The target is a bacterial thioesterase of the hotdog fold family. Its binding site combines an N-terminal stretch of loop and helix with a second segment that carries an accessible tryptophan.

Target sequence: MIWKYPPNLDAINTIRQGTAVDHLGIQFTAIGDDWLEATMPVDHRTKQPAGILHGGATALLAETIGSVASVLVVDWPQQQPVGIELNISHLRSVSEGVVTGRAQVIRIGRRTHVWDIRVRDEDNRLIAVARLTMAIIS

Starting design, a 93-residue minibinder: QDNLPLILQFIMMALMRIPREEPSLGRAIRRYEAARASGDAAAEARYKALADSIRRTIEKVKKAIEILIKLAKIQAEEDERDARERRRRGEDQ

The site lies mainly along target Lys4 to Thr19 and Val71 to Pro77. Binder helix 1 reaches both segments, while helix 2 lies along the first. Each trial applies one or two swaps to the current lead, initially the starting design. All structures here are computed, so every effect on binding is a prediction and not a measurement.

## Trial 1: L6N

With L6N, computed binding goes down sharply. Binder Leu6 rests against target Tyr5, Pro7 and Leu72, and the variant has no reliable bound model. A polar amide probably suits this largely nonpolar cluster poorly.

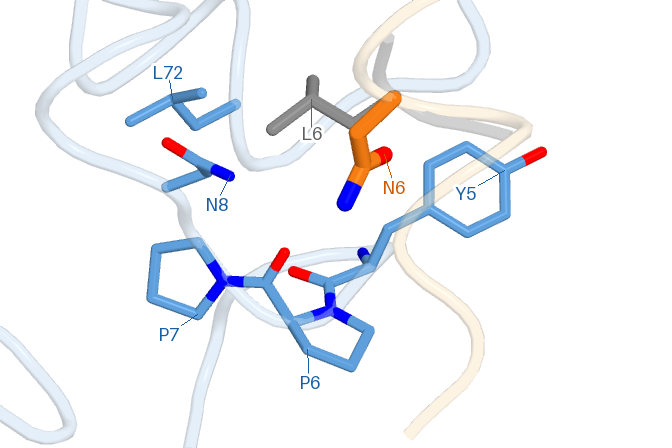
L6N, laid onto the earlier pose near target Tyr5, Pro7 and Leu72, with the old side chain gray, the new one orange and target residues blue. Here and below, any dashes link polar atoms that lie close in one sampled model; a bond that most other predictions lack is treated as absent in the text.

## Trial 2: N3F and R17E

The variant carrying N3F and R17E is expected to be a much weaker binder. In the current lead, Asn3 touches target Pro6 and Asn8, and Arg17 hydrogen bonds to the backbone of target Gln17 and Gly18. The new contacts are uncertain, and this trial alone cannot divide the loss between the swaps.

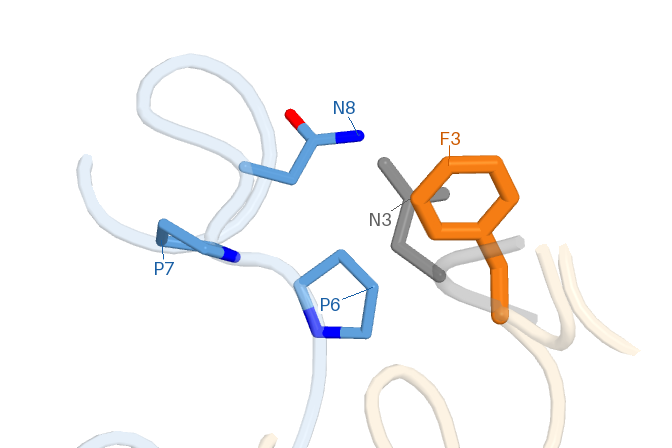
N3F beside target Pro6, Pro7 and Asn8.

## Trial 3: A14I

A14I sends computed binding far down. Binder Ala14 only grazes target Ile15, and the variant cannot be placed with confidence. The bulkier, branched isoleucine may crowd the interface, since a light contact need not mean spare room.

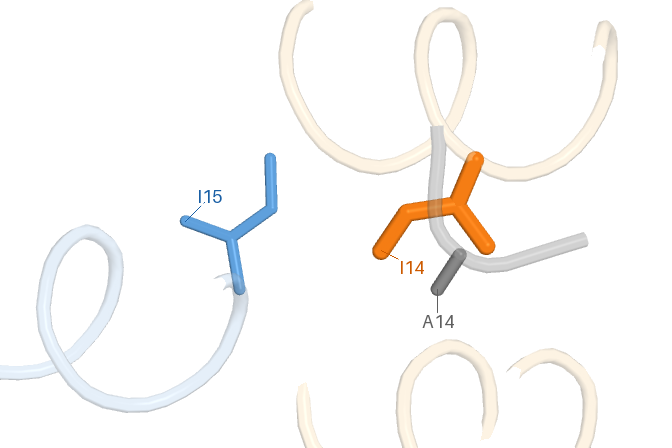
A14I next to target Ile15.

## Trial 4: R17G

Computed binding goes down steeply with R17G. No dependable pose emerges, but glycine has no side chain to replace the hydrogen bonds from binder Arg17 to target Gln17 and Gly18. Its flexibility may also loosen helix 1.

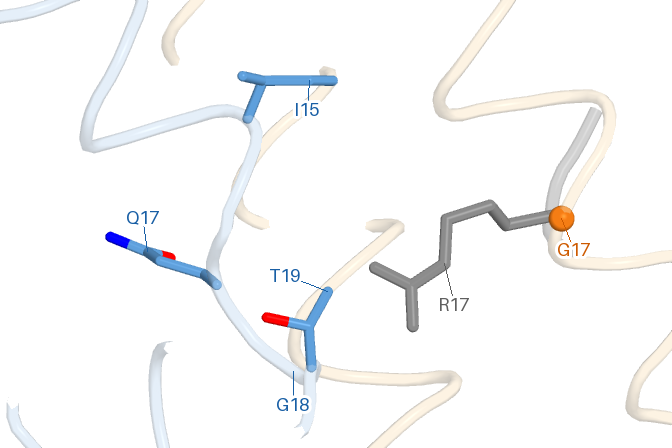
R17G overlaid on the earlier pose, with target Ile15, Gln17, Gly18 and Thr19.

## Trial 5: F10P

The F10P design is expected to be a far weaker binder. Binder Phe10 covers a hydrophobic patch formed by target Ala11, Ile12 and Ile15. The variant's placement is unresolved, but proline removes the ring and lacks the backbone NH that a helix needs, so both packing and helix shape probably suffer.

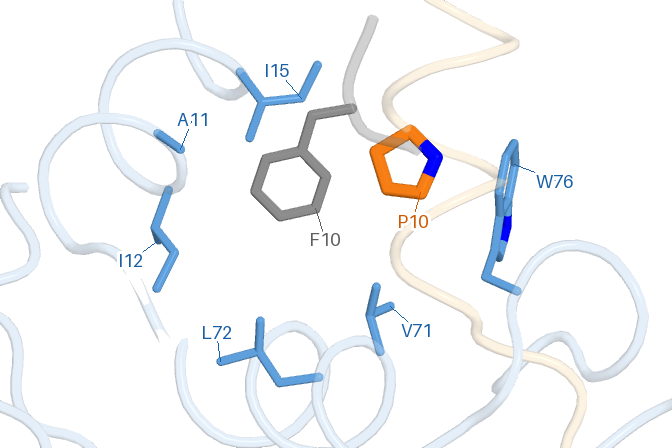
F10P set on the earlier pose, near target Ala11, Ile12 and Ile15.

## Trial 6: Q9R and L71K

When Q9R and L71K are combined, computed binding goes down. Binder Gln9 lies against target Trp76, and binder Leu71 against target Asp10. Lysine could in principle pair with that aspartate, but no trustworthy model shows this, and neither swap's effect is isolated.

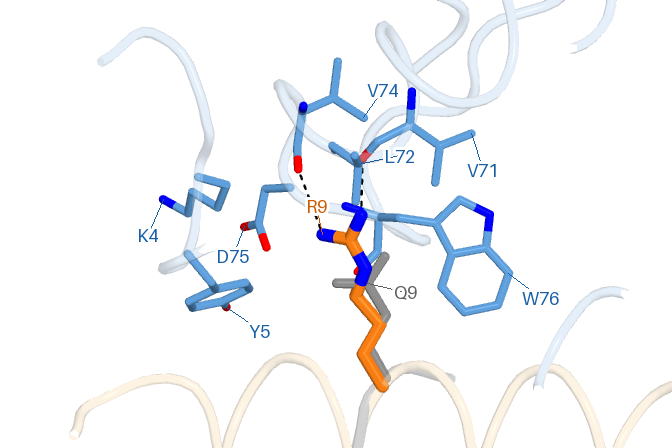
Q9R among target residues including Lys4, Tyr5, Asp75 and Trp76.

## Trial 7: R17E

R17E alone is expected to give a much weaker binder. Although the new pose is uncertain, glutamate cannot donate hydrogen bonds to backbone carbonyls, as binder Arg17 presumably does at target Gln17 and Gly18. The loss of those bonds would fit R17G too. This swap could also account for trial 2, leaving the effect of N3F unknown.

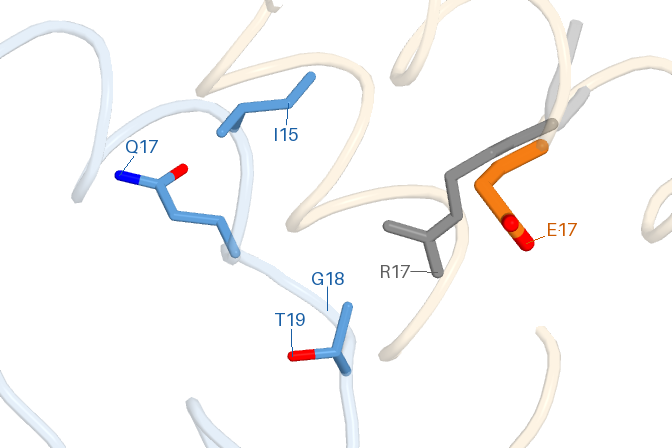
R17E superimposed on the earlier pose, near target Gln17 and Gly18.

## Trial 8: F10L

Computed binding goes down with F10L, though less than with proline. The variant's contacts cannot be assigned reliably. Leucine is hydrophobic and suits a helix, but it probably covers target Ala11, Ile12 and Ile15 less fully than the aromatic ring does.

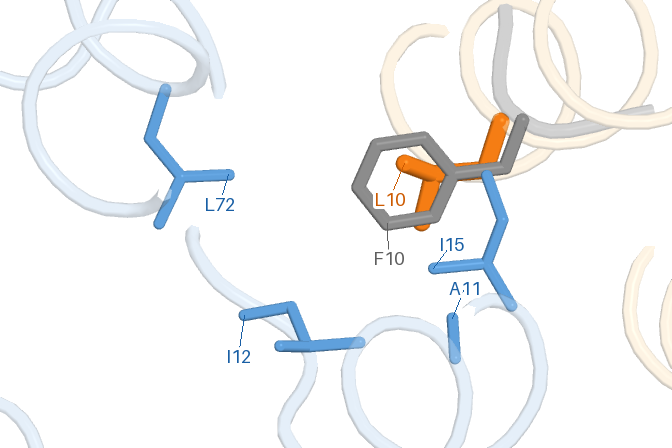
F10L with target Ala11, Ile12, Ile15 and Leu72.

## Trial 9: Q9V

After Q9V, computed binding goes down by a wide margin. Binder Gln9 reaches target Trp76, whereas the valine variant has no settled pose. Valine may be too short for that contact, and its branching near the backbone is less favorable in a helix.

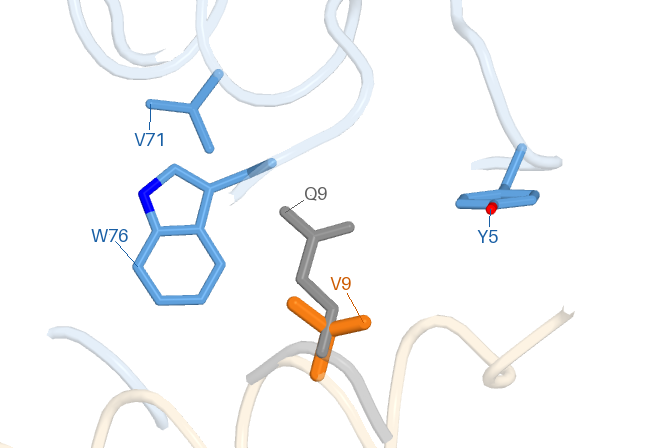
Q9V placed on the earlier pose, with target Tyr5, Val71 and Trp76.

## Trial 10: N3S

The N3S design is expected to be a much stronger binder. Binder Ser3 keeps the contact with target Pro6 and hydrogen bonds to target Asn8, which Asn3 merely touched. A compact hydroxyl side chain seems to fit better where the start of helix 1 meets this target loop. The variant replaces the starting design as the current lead.

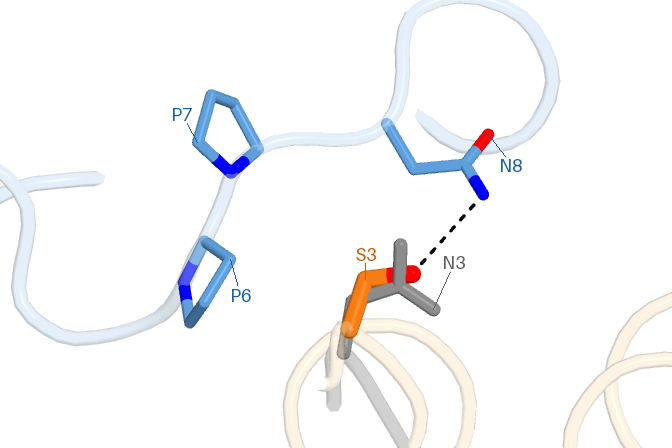
N3S beside target Pro6, Pro7 and Asn8.

## Trial 11: D2F and I67H

Together, D2F and I67H bring computed binding far down. Binder Asp2 only brushes target Pro6, while Ile67 on helix 2 sits against target Thr14. Phenylalanine may be left exposed, or the more polar histidine may fit poorly against the threonine. Without a reliable pose or single swaps, the cause remains open.

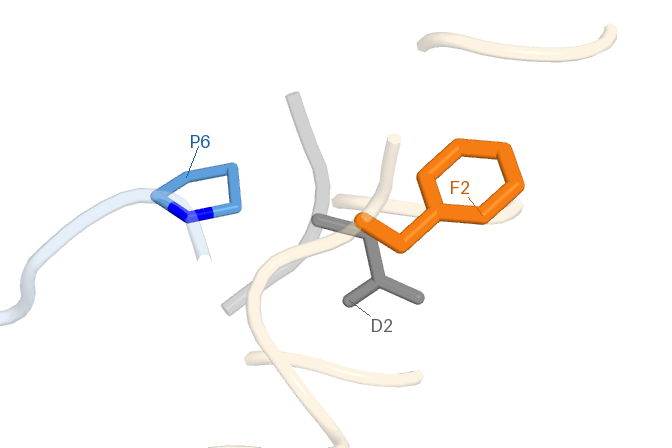
D2F next to target Pro6.

## Trial 12: F10K

With F10K, the design is expected to be a far weaker binder. No convincing complex is obtained, but lysine would bring a charge to the nonpolar target Ala11, Ile12 and Ile15. Taken with proline and leucine, this suggests that binder position 10 needs a large hydrophobic side chain on an intact helix.

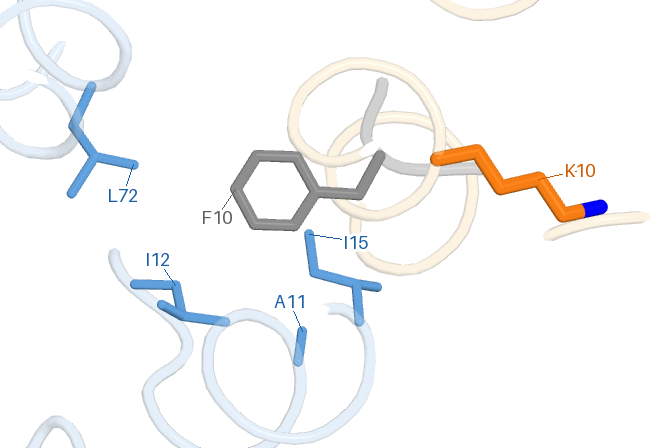
F10K with target Ala11, Ile12, Ile15 and Leu72.

## Trial 13: P5D

Computed binding goes down sharply with P5D. Binder Pro5 leans on target Tyr5, and the variant's position is unclear. Proline is well tolerated in the first turn of a helix and pairs well with aromatic rings, a contact that charged aspartate probably cannot reproduce.

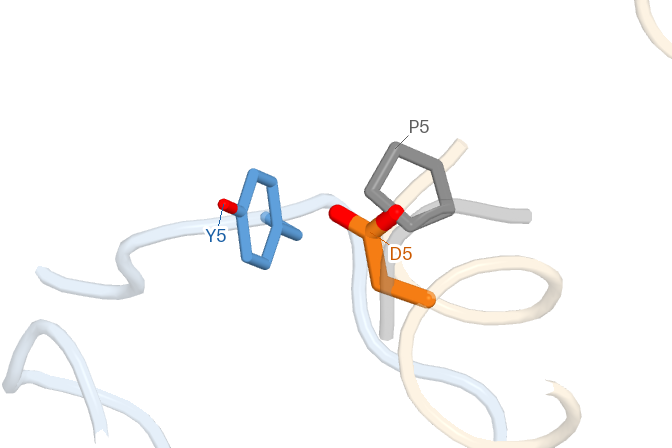
P5D overlaid on the earlier pose beside target Tyr5.

## Trial 14: L68R and L71G

Pairing L68R with L71G is expected to make a much weaker binder. In the current lead, Leu68 contacts target Ala11 and Thr14, and Leu71 contacts target Asp10 and Ala11. The variant cannot be positioned reliably. One swap adds a charge and the other removes a side chain, so either could disturb the packing of helix 2.

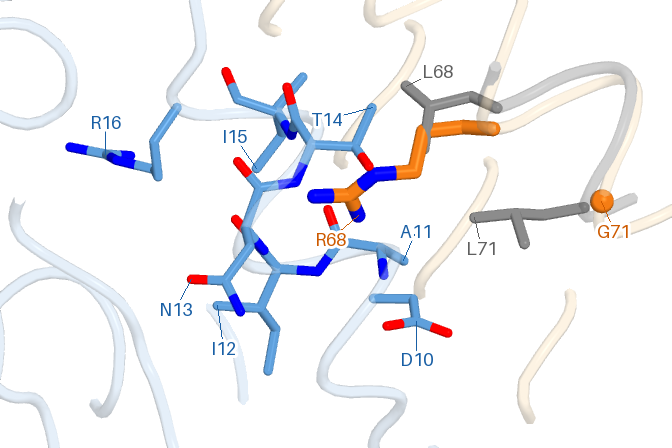
L68R and L71G laid onto the earlier pose, along target Asp10 to Arg16.

## Trial 15: M12E and K60S

With M12E and K60S, computed binding goes up, and both swaps enter the current lead. Binder Met12 touched target Trp76 and Pro77, whereas Glu12 keeps only Trp76. Binder Lys60 lay against target Gly18 and formed a salt bridge with target Asp22, whereas Ser60 just skims Gln17 and Gly18. The hydrogen bond from binder Ser3 to target Asn8 also disappears. These lost contacts do not explain the gain, and neither swap can be credited alone.

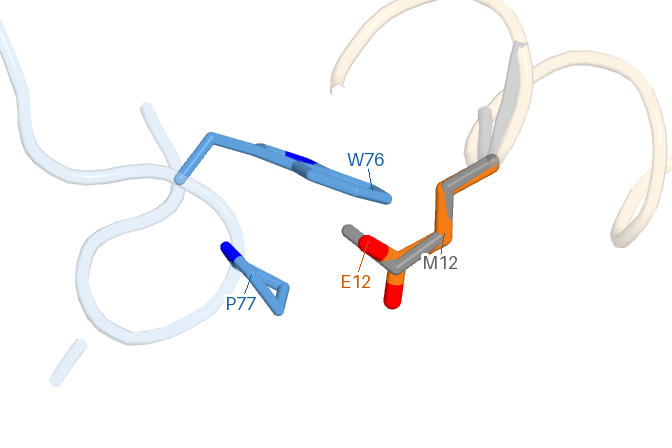
M12E beside target Trp76 and Pro77.

## Trial 16: D2S

The D2S variant is expected to be a stronger binder and becomes the current lead. Binder Ser2 lightly touches target Tyr5 and Pro6, where Asp2 grazed only Pro6. Farther along, binder Gln9 gains a hydrogen bond to the backbone of target Trp76. The benefit may therefore be indirect, through a small change in how helix 1 sits.

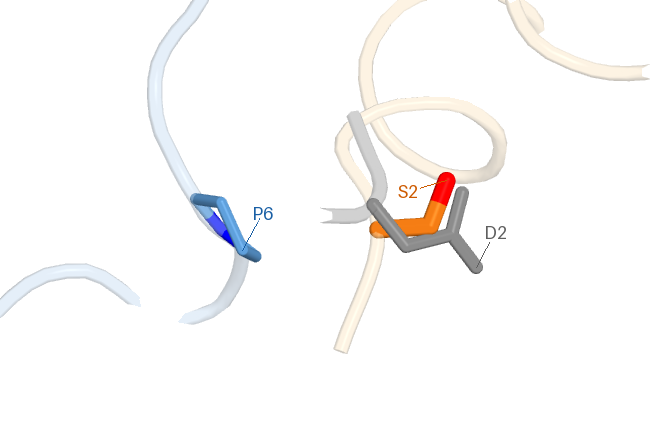
D2S next to target Pro6.

## Trial 17: P5M and E12F

Computed binding goes down steeply with P5M and E12F. Binder Met5 still meets target Tyr5, and Phe12 reaches target Pro77 as well as Trp76, but binder Met13 loses its contact with target Ile15. The larger side chains may shift helix 1 away from that hydrophobic patch, though their separate effects are unknown.

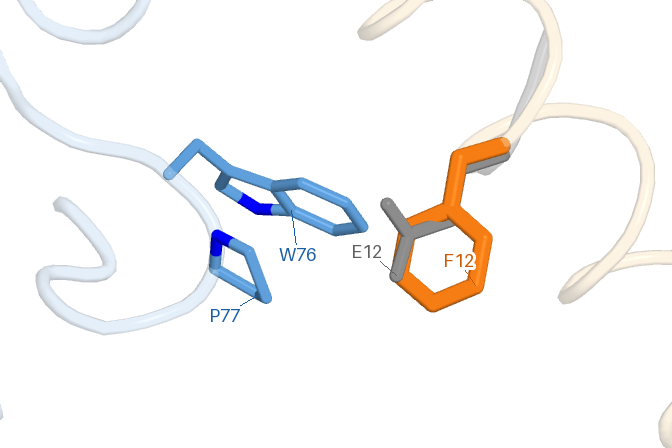
E12F beside target Trp76 and Pro77.

## The final design and the target's preferences

The best design overall comes from trial 16 and carries D2S, N3S, M12E and K60S. Its interface is modeled with confidence, and it is expected to be a much stronger binder than the starting design.

Final sequence: QSSLPLILQFIEMALMRIPREEPSLGRAIRRYEAARASGDAAAEARYKALADSIRRTIESVKKAIEILIKLAKIQAEEDERDARERRRRGEDQ

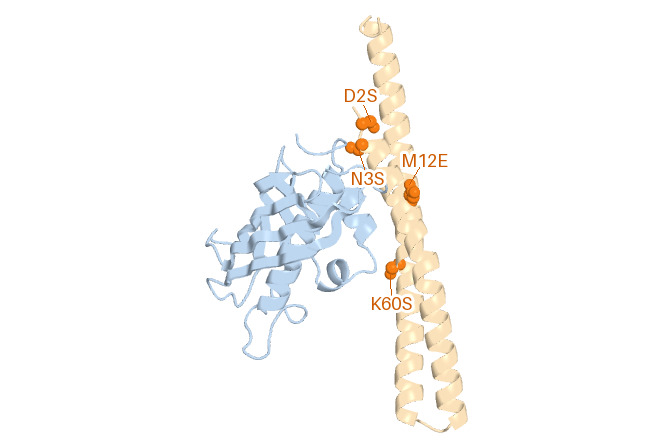
The whole final complex, with the target pale blue, the binder pale orange and the side chains changed by D2S, N3S, M12E and K60S as orange spheres.

The predictions favor a nonpolar face on binder helix 1. Pro5 meets target Tyr5, Leu6 fits against target Tyr5, Pro7 and Leu72, and the large ring of Phe10 covers target Ala11, Ile12 and Ile15. Binder Met13 and Met16, neither of them varied, lie against target Trp76. On helix 2, Ala64, Ile67, Leu68 and Leu71 add nonpolar packing between target Asp10 and Gln17, although none is tested alone.

Around this core, the models favor polar side chains that reach the target's backbone. In the final design, binder Arg17 hydrogen bonds there to target Gln17 and Gly18, Gln9 to target Trp76, and Ser3 to target Pro6 and Pro7. Small serines are preferred at binder positions 2 and 3, while Glu12 and Ser60 are supported only as a pair.

The predictions argue against polar or charged replacements at binder positions 5, 6 and 10, and against proline or a smaller hydrophobe at 10. They also disfavor added bulk at 14, a short branched residue at 9, and the loss of arginine at 17.